Scientist: The target is a bacterial four helix bundle protein: MQRDNLIRDKTFNFALMTIQLYKICRVQNEYVLSRQLLRSGTSIGANVQEALAGFSEKDFLYKMSVASKEASETQYWIELLCRSELVNFDAQP

The starting nanobody, numbered sequentially along its chain, is: QVQLVESGGGLVQAGGSLRLSCAVSGRTLLLLAMGWFRQAPGKEREFVAGIELFDDDTYVADSAKGRFTISRDNAKNSVYLQMDSLKPEDTALYYCAASFLLLGTIEEKLRRAHYWGQGTQVTVSS

A model of the two together, with the target as the first chain:
């Protein structure tokens, strides 16, 4: 029986949200910044998954540091999209 | 821009319950966290509870743990604070906050939030 891994689950759910943000941008013809957001936002969880599958402590720490770097980049793209107003992010039913 | 409107405050007897609501509108799809702070006269603003919007992960401050619950309703674009077993020391002006910040604890992201409501008064009498 596998225990829940909170960081794996959180980063996967964040990746799903990143995909939804990308779709919102795409229907409004924004592809450049949104592709950057998609890549970095989904890479967080991808690197966490690799860290958990790793064979050494050194490999684990390295992959977690890459995930952290991707999270910082993702924050930058979110802030840029928020402040640039290139895309309408109003709530829609 | 994001607008936050709190409601549900009022006067209540100790041991009672209240449910605060925070209705959020505007550019809400980029929001990553929402939560509640409170401030009693002469005291610093205190974190009460927060929720991460991408996975509904929650955190409740120690002073409220076991008594307060934070939740949300995506269909109504609202976040709620259920307050049970209220005590006179819970008396304060309660503020809703919203953040698009990714990094940090829920509390850290909300302390740096750019969007705040005007507050709703909760008064707990003995």
């Amino acid at each position: 029986m596998q225990r829940d891994n909170l960081i794996r689950d959180k980063t996967f759910n964040f990746a799903l949200m990143t995909i939804q943000l990308y779709k919102i941008c795409r229907v409004q013809n924004e592809y450049v910044l949104s592709r950057q957001l998609l890549r970095s936002g989904t890479s967080i969880g991808a690197n966490v998954q690799e860290a958990l599958a790793g064979f050494s402590e050194k490999d684990f720490l390295y992959k977690m540091s890459v995930a952290s770097k991707e999270a910082s980049e993702t924050q930058y793209w979110i802030e840029l999209l928020c402040r640039s107003e290139l895309v309408n992010f109003d709530a829609q039913p | 821009q994001v607008q936050l409107v709190e409601s549900g405050g009022g006067l209540v007897q100790a041991g009672g319950s209240l449910r605060l609501s925070c209705a959020v509108s505007g550019r809400t799809l980029l929001l990553l966290a929402m939560g509640w702070f409170r401030q009693a006269p002469g005291k610093e603003r205190e974190f009460v509870a927060g929720i991460e919007l991408f996975d509904d992960d929650t955190y409740v401050a120690d002073s409220a743990k076991g008594r307060f619950t934070i939740s949300r309703d995506n269909a109504k674009n609202s976040v709620y604070l259920q307050m049970d077993s209220l005590k006179p020391e819970d008396t304060a002006l309660y503020y809703c906050a919203a953040s698009f910040l990714l990094l940090g604890t829920i509390e850290e992201k909300l302390r740096r939030a750019h969007y705040w409501g005007q507050g709703t008064q909760v008064t707990v009498s003995s």

Colleague: Every structure and binding outcome here is computed rather than measured.

Scientist: Is changing the binder's glycine 26 to threonine and leucine 101 to phenylalanine a gain in affinity?

Colleague: No, predicted affinity falls sharply. Gly26 in CDR1 forms a backbone hydrogen bond with the target's Ala91, while Leu101 in CDR3 grazes its Gln75. Both swaps add bulk, but the mutant has no reliable pose to show which matters.

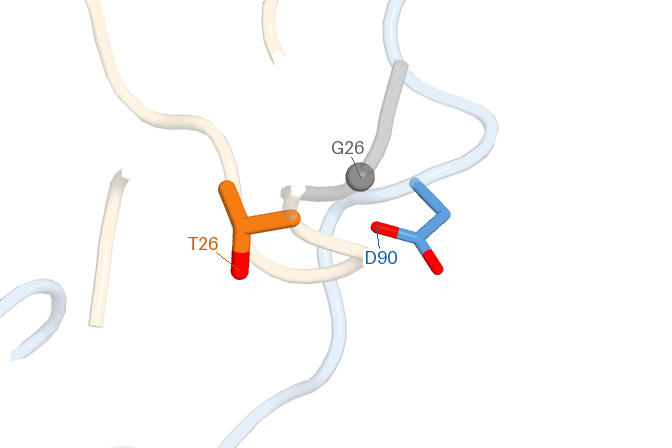
Glycine 26 to threonine near the target's Asp90, with the old side chain gray, the new orange and target residues blue. Dashes in these pictures mark polar contacts in a single prediction; the text goes by what most predictions agree on, which may be fewer bonds.

Scientist: Suppose we swap threonine 28 to tryptophan and aspartate 55 to arginine. Is that an upgrade?

Colleague: No, a large predicted downgrade, with the pose uncertain. Thr28 bonds backbone to backbone with the target's Phe89, and Asp55 in CDR2 forms a salt bridge with its Lys10. Arginine might repel that lysine, though the bulky tryptophan could also contribute.

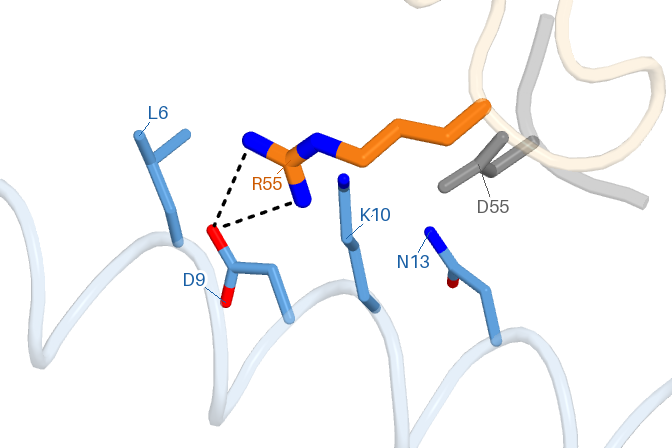
Aspartate 55 to arginine, with the target's Asp9, Lys10 and Asn13.

Scientist: What happens with arginine 27 to lysine, phenylalanine 54 to asparagine and leucine 101 to proline?

Colleague: Binding would probably weaken greatly, and no dependable pose emerges. The binder's Arg27 hydrogen-bonds to the target's Val87 and Asp90, and Phe54 lies against its Asn13, Phe14 and Met17. Asparagine gives up that ring and proline constrains CDR3, but their effects can't be separated from the lysine's.

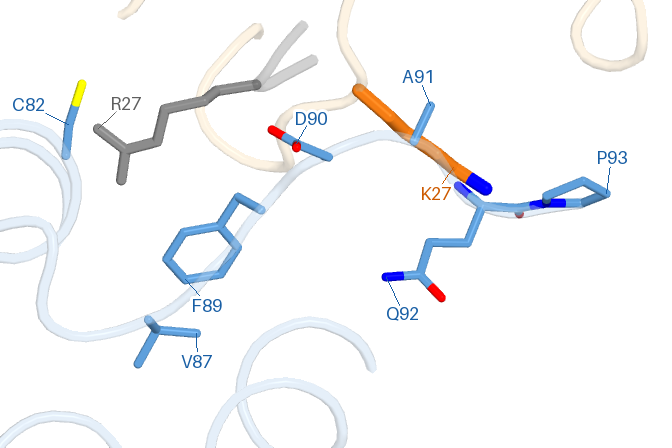
Arginine 27 to lysine, overlaid on the earlier pose near the target's Val87, Phe89 and Asp90.

Scientist: Which way do glycine 26 to leucine, leucine 32 to valine and aspartate 55 to proline move binding?

Colleague: Steeply downward in the prediction, leaving the placement unclear. Leu32 in CDR1 covers the target's Phe14 and Met17, which valine may be too short to reach. Proline also removes a charge facing the target's Lys10, and leucine replaces a flexible glycine.

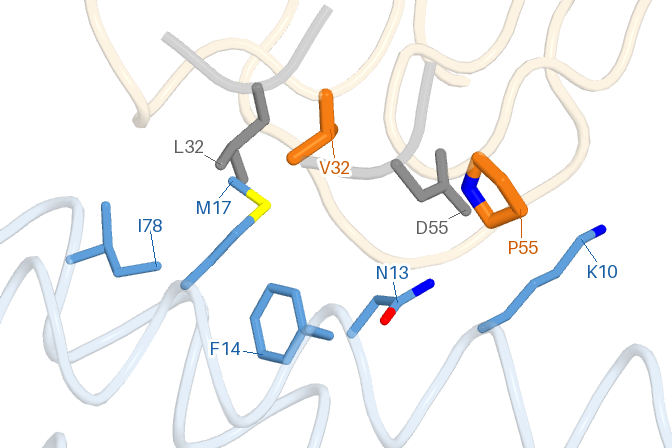
Leucine 32 to valine and aspartate 55 to proline, with the target's Lys10, Phe14 and Met17.

Scientist: Is binding impaired by threonine 28 to valine and leucine 102 to phenylalanine?

Colleague: Yes, in the model it is. Val28 keeps the backbone bond and adds contact with the target's Ala91. Leu102 in CDR3 nestles among the target's Phe14, Ala71, Thr74 and Gln75; phenylalanine reaches Ile44 there but no longer rests against Thr74 or Gln75. The ring may fit less well, though neither swap appears alone.

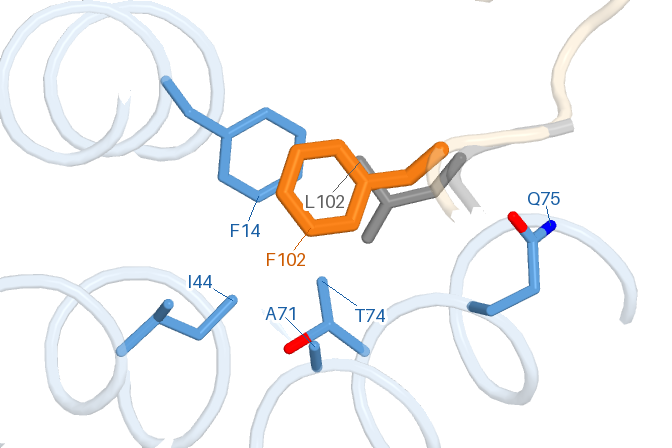
Leucine 102 to phenylalanine among the target's Phe14, Ile44, Ala71, Thr74 and Gln75.

Scientist: Compared with the baseline, do threonine 28 to tyrosine, leucine 30 to isoleucine and glutamate 52 to glutamine improve binding?

Colleague: Yes, predicted binding improves, and this mutant becomes the baseline. Ile30 in CDR1 keeps leucine's contacts with the target's Leu21, Cys82 and Phe89 and adds Ile78 and Leu81. Tyr28 preserves the backbone bond, and Arg27 gains a salt bridge to the target's Glu85, while Gln52 in CDR2 gives one up with its Lys10. Fuller hydrophobic packing is a plausible cause, but the credit belongs to the set.

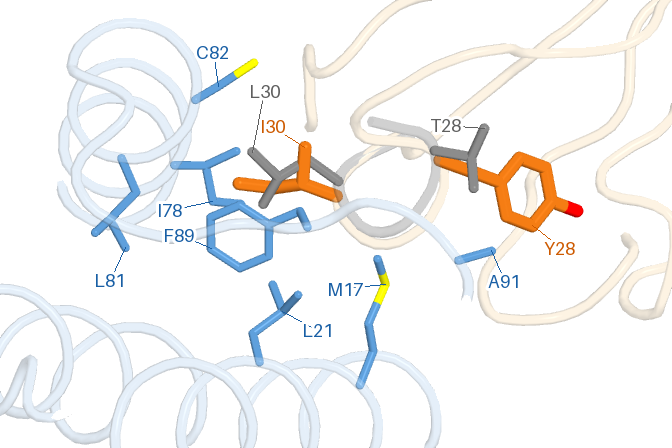
Leucine 30 to isoleucine and threonine 28 to tyrosine, with the target's Leu21, Ile78, Leu81, Cys82 and Phe89.

Scientist: Is phenylalanine 100 to proline a gain-of-affinity swap?

Colleague: No, it greatly reduces predicted affinity, and the pose becomes unreliable. Phe100 in CDR3 lies across the target's Ile78, Glu79 and Cys82, with a backbone hydrogen bond to its Gln75. Proline offers less surface and may distort the backbone that makes this bond.

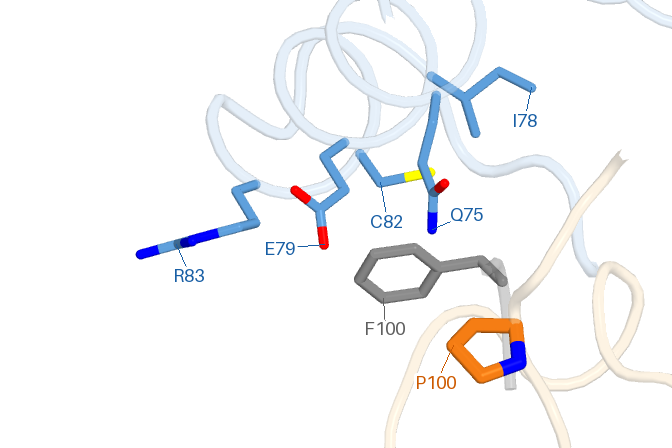
Phenylalanine 100 to proline beside the target's Gln75, Ile78, Glu79 and Cys82.

Scientist: Would isoleucine 30 to leucine with phenylalanine 100 to arginine be an upgrade?

Colleague: No, a severe computed downgrade, with no trustworthy placement. Leucine 30 docks well enough in the starting design, so I suspect the arginine more. Despite the target's nearby Glu79, a charge may sit poorly over its Ile78 and Cys82.

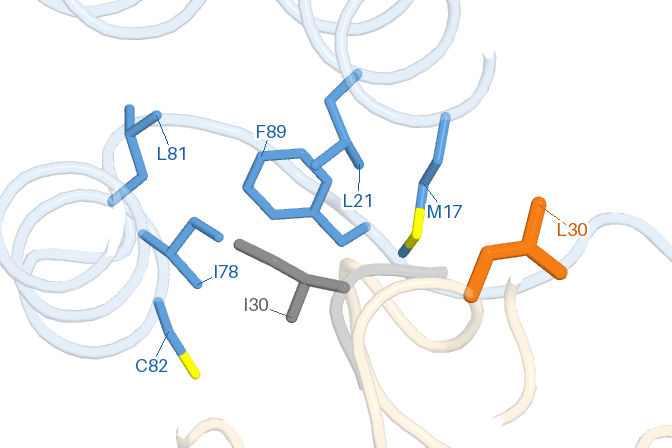
Isoleucine 30 to leucine, overlaid on the earlier pose among the target's Leu21, Ile78, Cys82 and Phe89.

Scientist: Suppose we introduce glycine 26 to serine, phenylalanine 100 to tyrosine and leucine 101 to isoleucine. What happens?

Colleague: Binding would probably weaken. Ser26 gains a hydrogen bond to the target's Asp90, Tyr100 keeps phenylalanine's contacts, and Ile101 only brushes the target's Gln75. However, the binder's Arg27 loses its salt bridge and Tyr28 its backbone bond, suggesting that CDR1 sits less well.

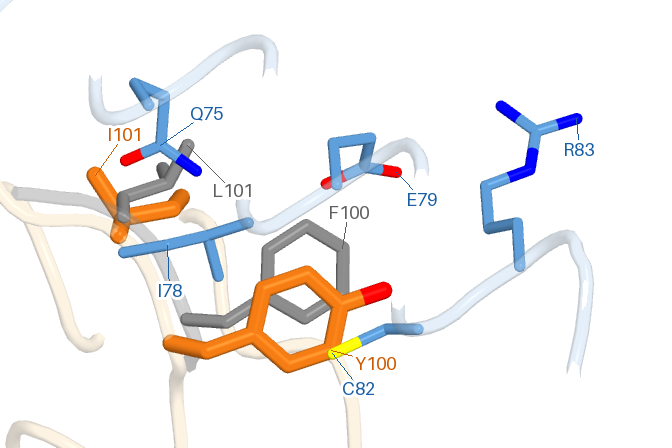
Phenylalanine 100 to tyrosine and leucine 101 to isoleucine, with the target's Gln75, Ile78 and Glu79.

Scientist: In what direction do glycine 26 to arginine and phenylalanine 54 to tyrosine move binding?

Colleague: Far downward, as modelled, and the pose is in doubt. Arginine puts a long chain where glycine just skims the target's Asp90, and tyrosine adds a hydroxyl to the ring against its Phe14 and Met17. Either could disturb the fit.

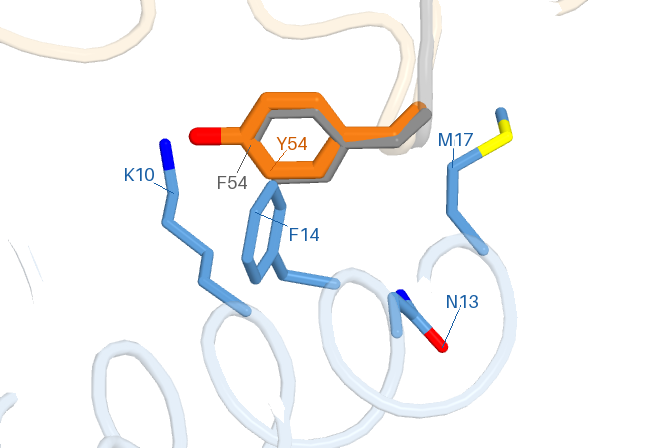
Phenylalanine 54 to tyrosine beside the target's Lys10, Asn13, Phe14 and Met17.

Scientist: Do arginine 27 to asparagine, aspartate 55 to leucine and phenylalanine 100 to tyrosine impair binding?

Colleague: Yes, predicted binding is impaired. Asn27 hydrogen-bonds to the target's backbone but lacks the salt bridge to Glu85. Leu55 touches the target's Lys10 without pairing with its charge. Tyr100 gains a hydrogen bond to the target's Glu79 while losing Ile78 and the bond to Gln75. No single loss can be blamed.

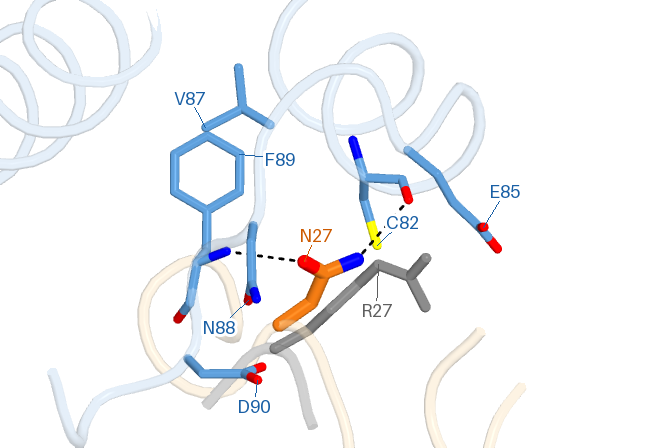
Arginine 27 to asparagine near the target's Cys82, Glu85, Phe89 and Asp90.

Scientist: Against the baseline, do isoleucine 30 to valine and aspartate 55 to glutamate improve binding?

Colleague: No, computed binding declines steeply, with no firm pose, although both swaps are conservative. Valine may underfill the hydrophobic patch around the target's Leu21 and Ile78, and the longer glutamate may meet its Lys10 at a poorer angle.

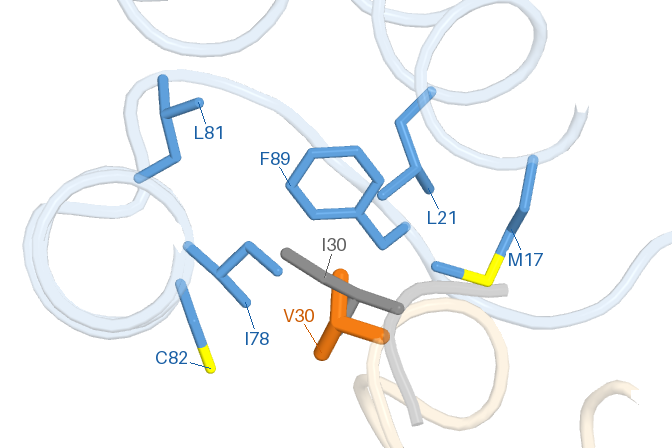
Isoleucine 30 to valine among the target's Leu21, Ile78, Leu81 and Phe89.

Scientist: Does isoleucine 30 to valine gain affinity alongside aspartate 57 to glutamine and leucine 101 to serine?

Colleague: No, predicted affinity drops heavily, and the placement is unresolved. Gln57 in CDR2 lacks aspartate's charge for the target's Lys10, and serine offers less surface to its Gln75. Valine recurs in these poor outcomes, which is suggestive, but it never appears alone.

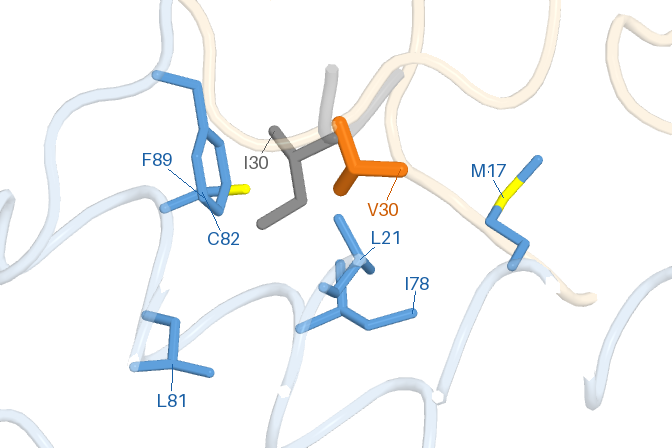
Isoleucine 30 to valine, with the target's Met17, Leu21, Cys82 and Phe89.

Scientist: Would leucine 29 to lysine and phenylalanine 54 to isoleucine be an upgrade?

Colleague: No, a major modelled downgrade. Leu29 in CDR1 touches the target's Ile24, Phe89, Asp90 and Ala91 and bonds to Phe89's backbone. Lysine loses all that and meets only Cys82, and the binder's Arg27 sheds hydrogen bonds too. Ile54 keeps phenylalanine's partners, so the likelier problem is a charge displacing a hydrophobic anchor.

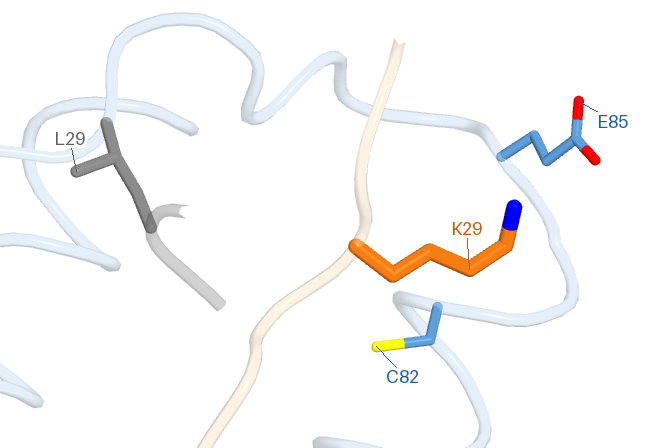
Leucine 29 to lysine near the target's Cys82 and Glu85, with the old binder overlaid on the new pose.

Scientist: What happens if we introduce isoleucine 30 to glutamine?

Colleague: Binding would likely weaken a great deal, and the model can't place the mutant reliably. This swap stands alone, so position 30 matters. A polar amide probably makes a poor partner for the target's Leu21, Ile78, Leu81 and Phe89.

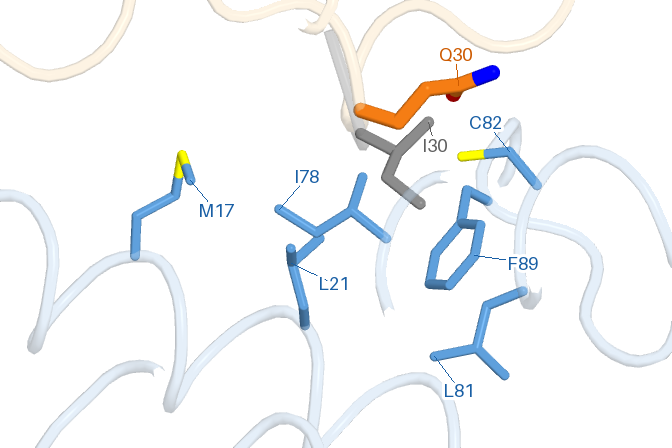
Isoleucine 30 to glutamine among the target's Leu21, Ile78, Leu81, Cys82 and Phe89.

Scientist: Which way does arginine 27 to leucine move binding?

Colleague: Upward in the prediction, making this the baseline. Arginine has a salt bridge to the target's Glu85 and hydrogen bonds to its Cys82 and Asp90, whereas leucine simply rests against Cys82. The contacts don't explain the gain, but those polar bonds appear dispensable.

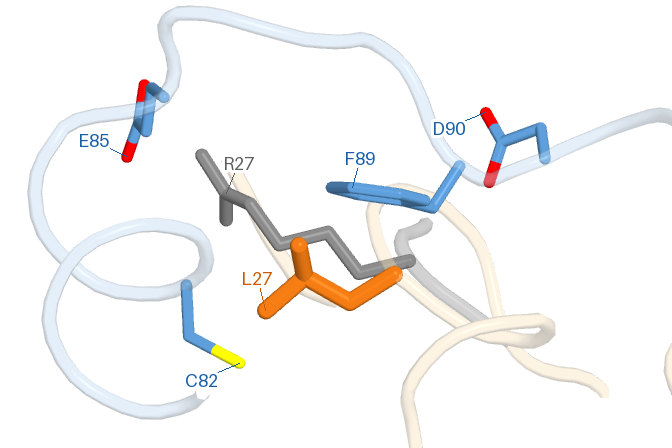
Arginine 27 to leucine beside the target's Cys82, Glu85, Phe89 and Asp90.

Scientist: Is binding impaired by tyrosine 28 to leucine and leucine 102 to tyrosine?

Colleague: Yes, badly in the model, with no convincing pose. Position 28 bonds through its backbone, which leucine could also do. Tyrosine at 102 may crowd the space by the target's Phe14, Ala71 and Thr74, though the swaps aren't separated.

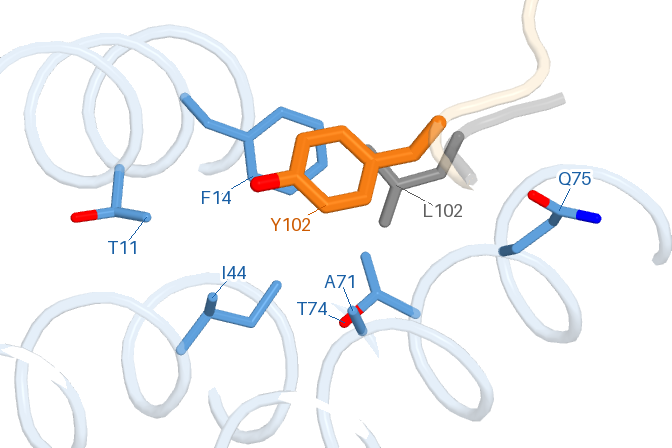
Leucine 102 to tyrosine among the target's Phe14, Ile44, Ala71 and Thr74.

Scientist: Relative to the baseline, do isoleucine 30 to arginine and leucine 102 to phenylalanine improve binding?

Colleague: No, predicted binding declines sharply, and the pose is uncertain. Arginine brings a charge to the hydrophobic patch around the target's Leu21 and Phe89, and the ring again replaces a leucine by its Thr74. Both may hurt.

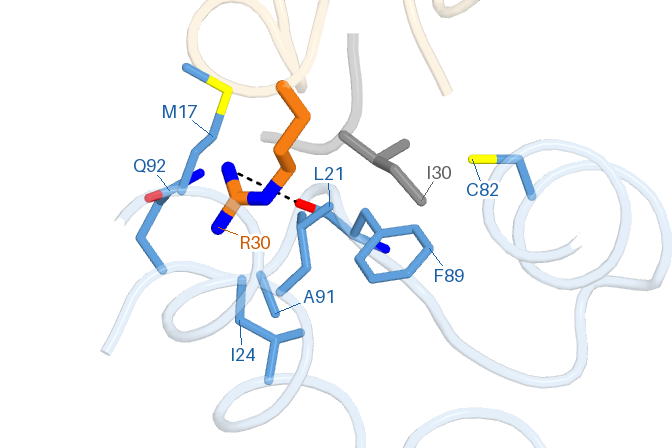
Isoleucine 30 to arginine near the target's Met17, Leu21, Ile24 and Phe89.

Scientist: Are phenylalanine 100 to isoleucine and leucine 101 to lysine a gain in affinity?

Colleague: Yes, predicted affinity improves, and both swaps are kept. Ile100 retains the contacts with the target's Ile78, Glu79 and Cys82 and the bond to Gln75, so a ring seems unnecessary. Where leucine hardly reaches the target, Lys101 forms a salt bridge with its Glu79. That may drive the gain, even as the binder's Ile30 slips from the target's Leu81, but neither swap is isolated.

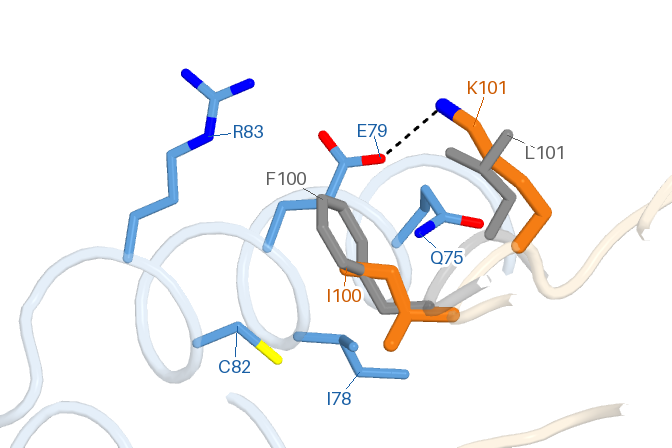
Phenylalanine 100 to isoleucine and leucine 101 to lysine, with the target's Gln75, Ile78, Glu79 and Cys82.

Scientist: Which design is best overall?

Colleague: That mutant, which carries Leu27, Tyr28, Ile30, Gln52, Ile100 and Lys101. It is predicted to bind far better than the start, with a confidently modelled interface: QVQLVESGGGLVQAGGSLRLSCAVSGLYLILLAMGWFRQAPGKEREFVAGIQLFDDDTYVADSAKGRFTISRDNAKNSVYLQMDSLKPEDTALYYCAASIKLLGTIEEKLRRAHYWGQGTQVTVSS

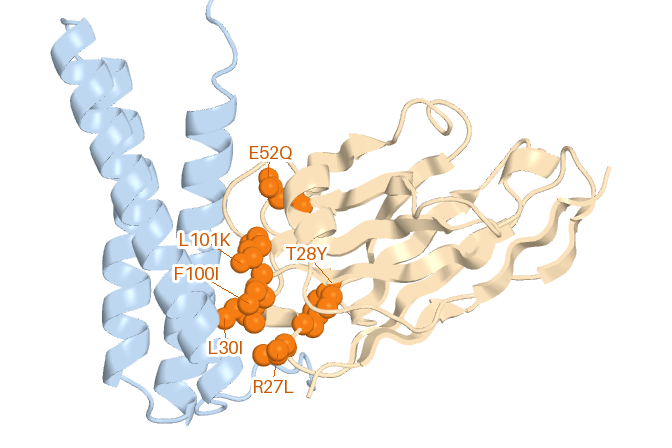
The final complex, target pale blue and binder pale orange, with side chains that differ from the start as orange spheres.

Scientist: So what does this target want from a binder?

Colleague: The predictions favor hydrophobic side chains across its helices, with complementary charges alongside. In CDR1, that means Leu29 against the target's Ile24 and Phe89, Ile30 against its Leu21 and Ile78, and Leu27 by its Cys82, with the backbone at 28 and 29 bonding to Phe89. The binder's Leu32 and Phe54 cover the target's Phe14 and Met17. In CDR3, Ile100 and Leu102 supply aliphatic packing and backbone bonds to the target's Gln75. For charges, the best design pairs its Asp55 and Asp57 with the target's Lys10, and its Lys101 with the target's Glu79.

The clearest things to avoid are glutamine at binder position 30 and proline at 100. On weaker evidence from combined swaps, the predictions also disfavor charges at 29, 30 or 100, valine at 30, rings at 102, and replacing Gly26 or Asp55.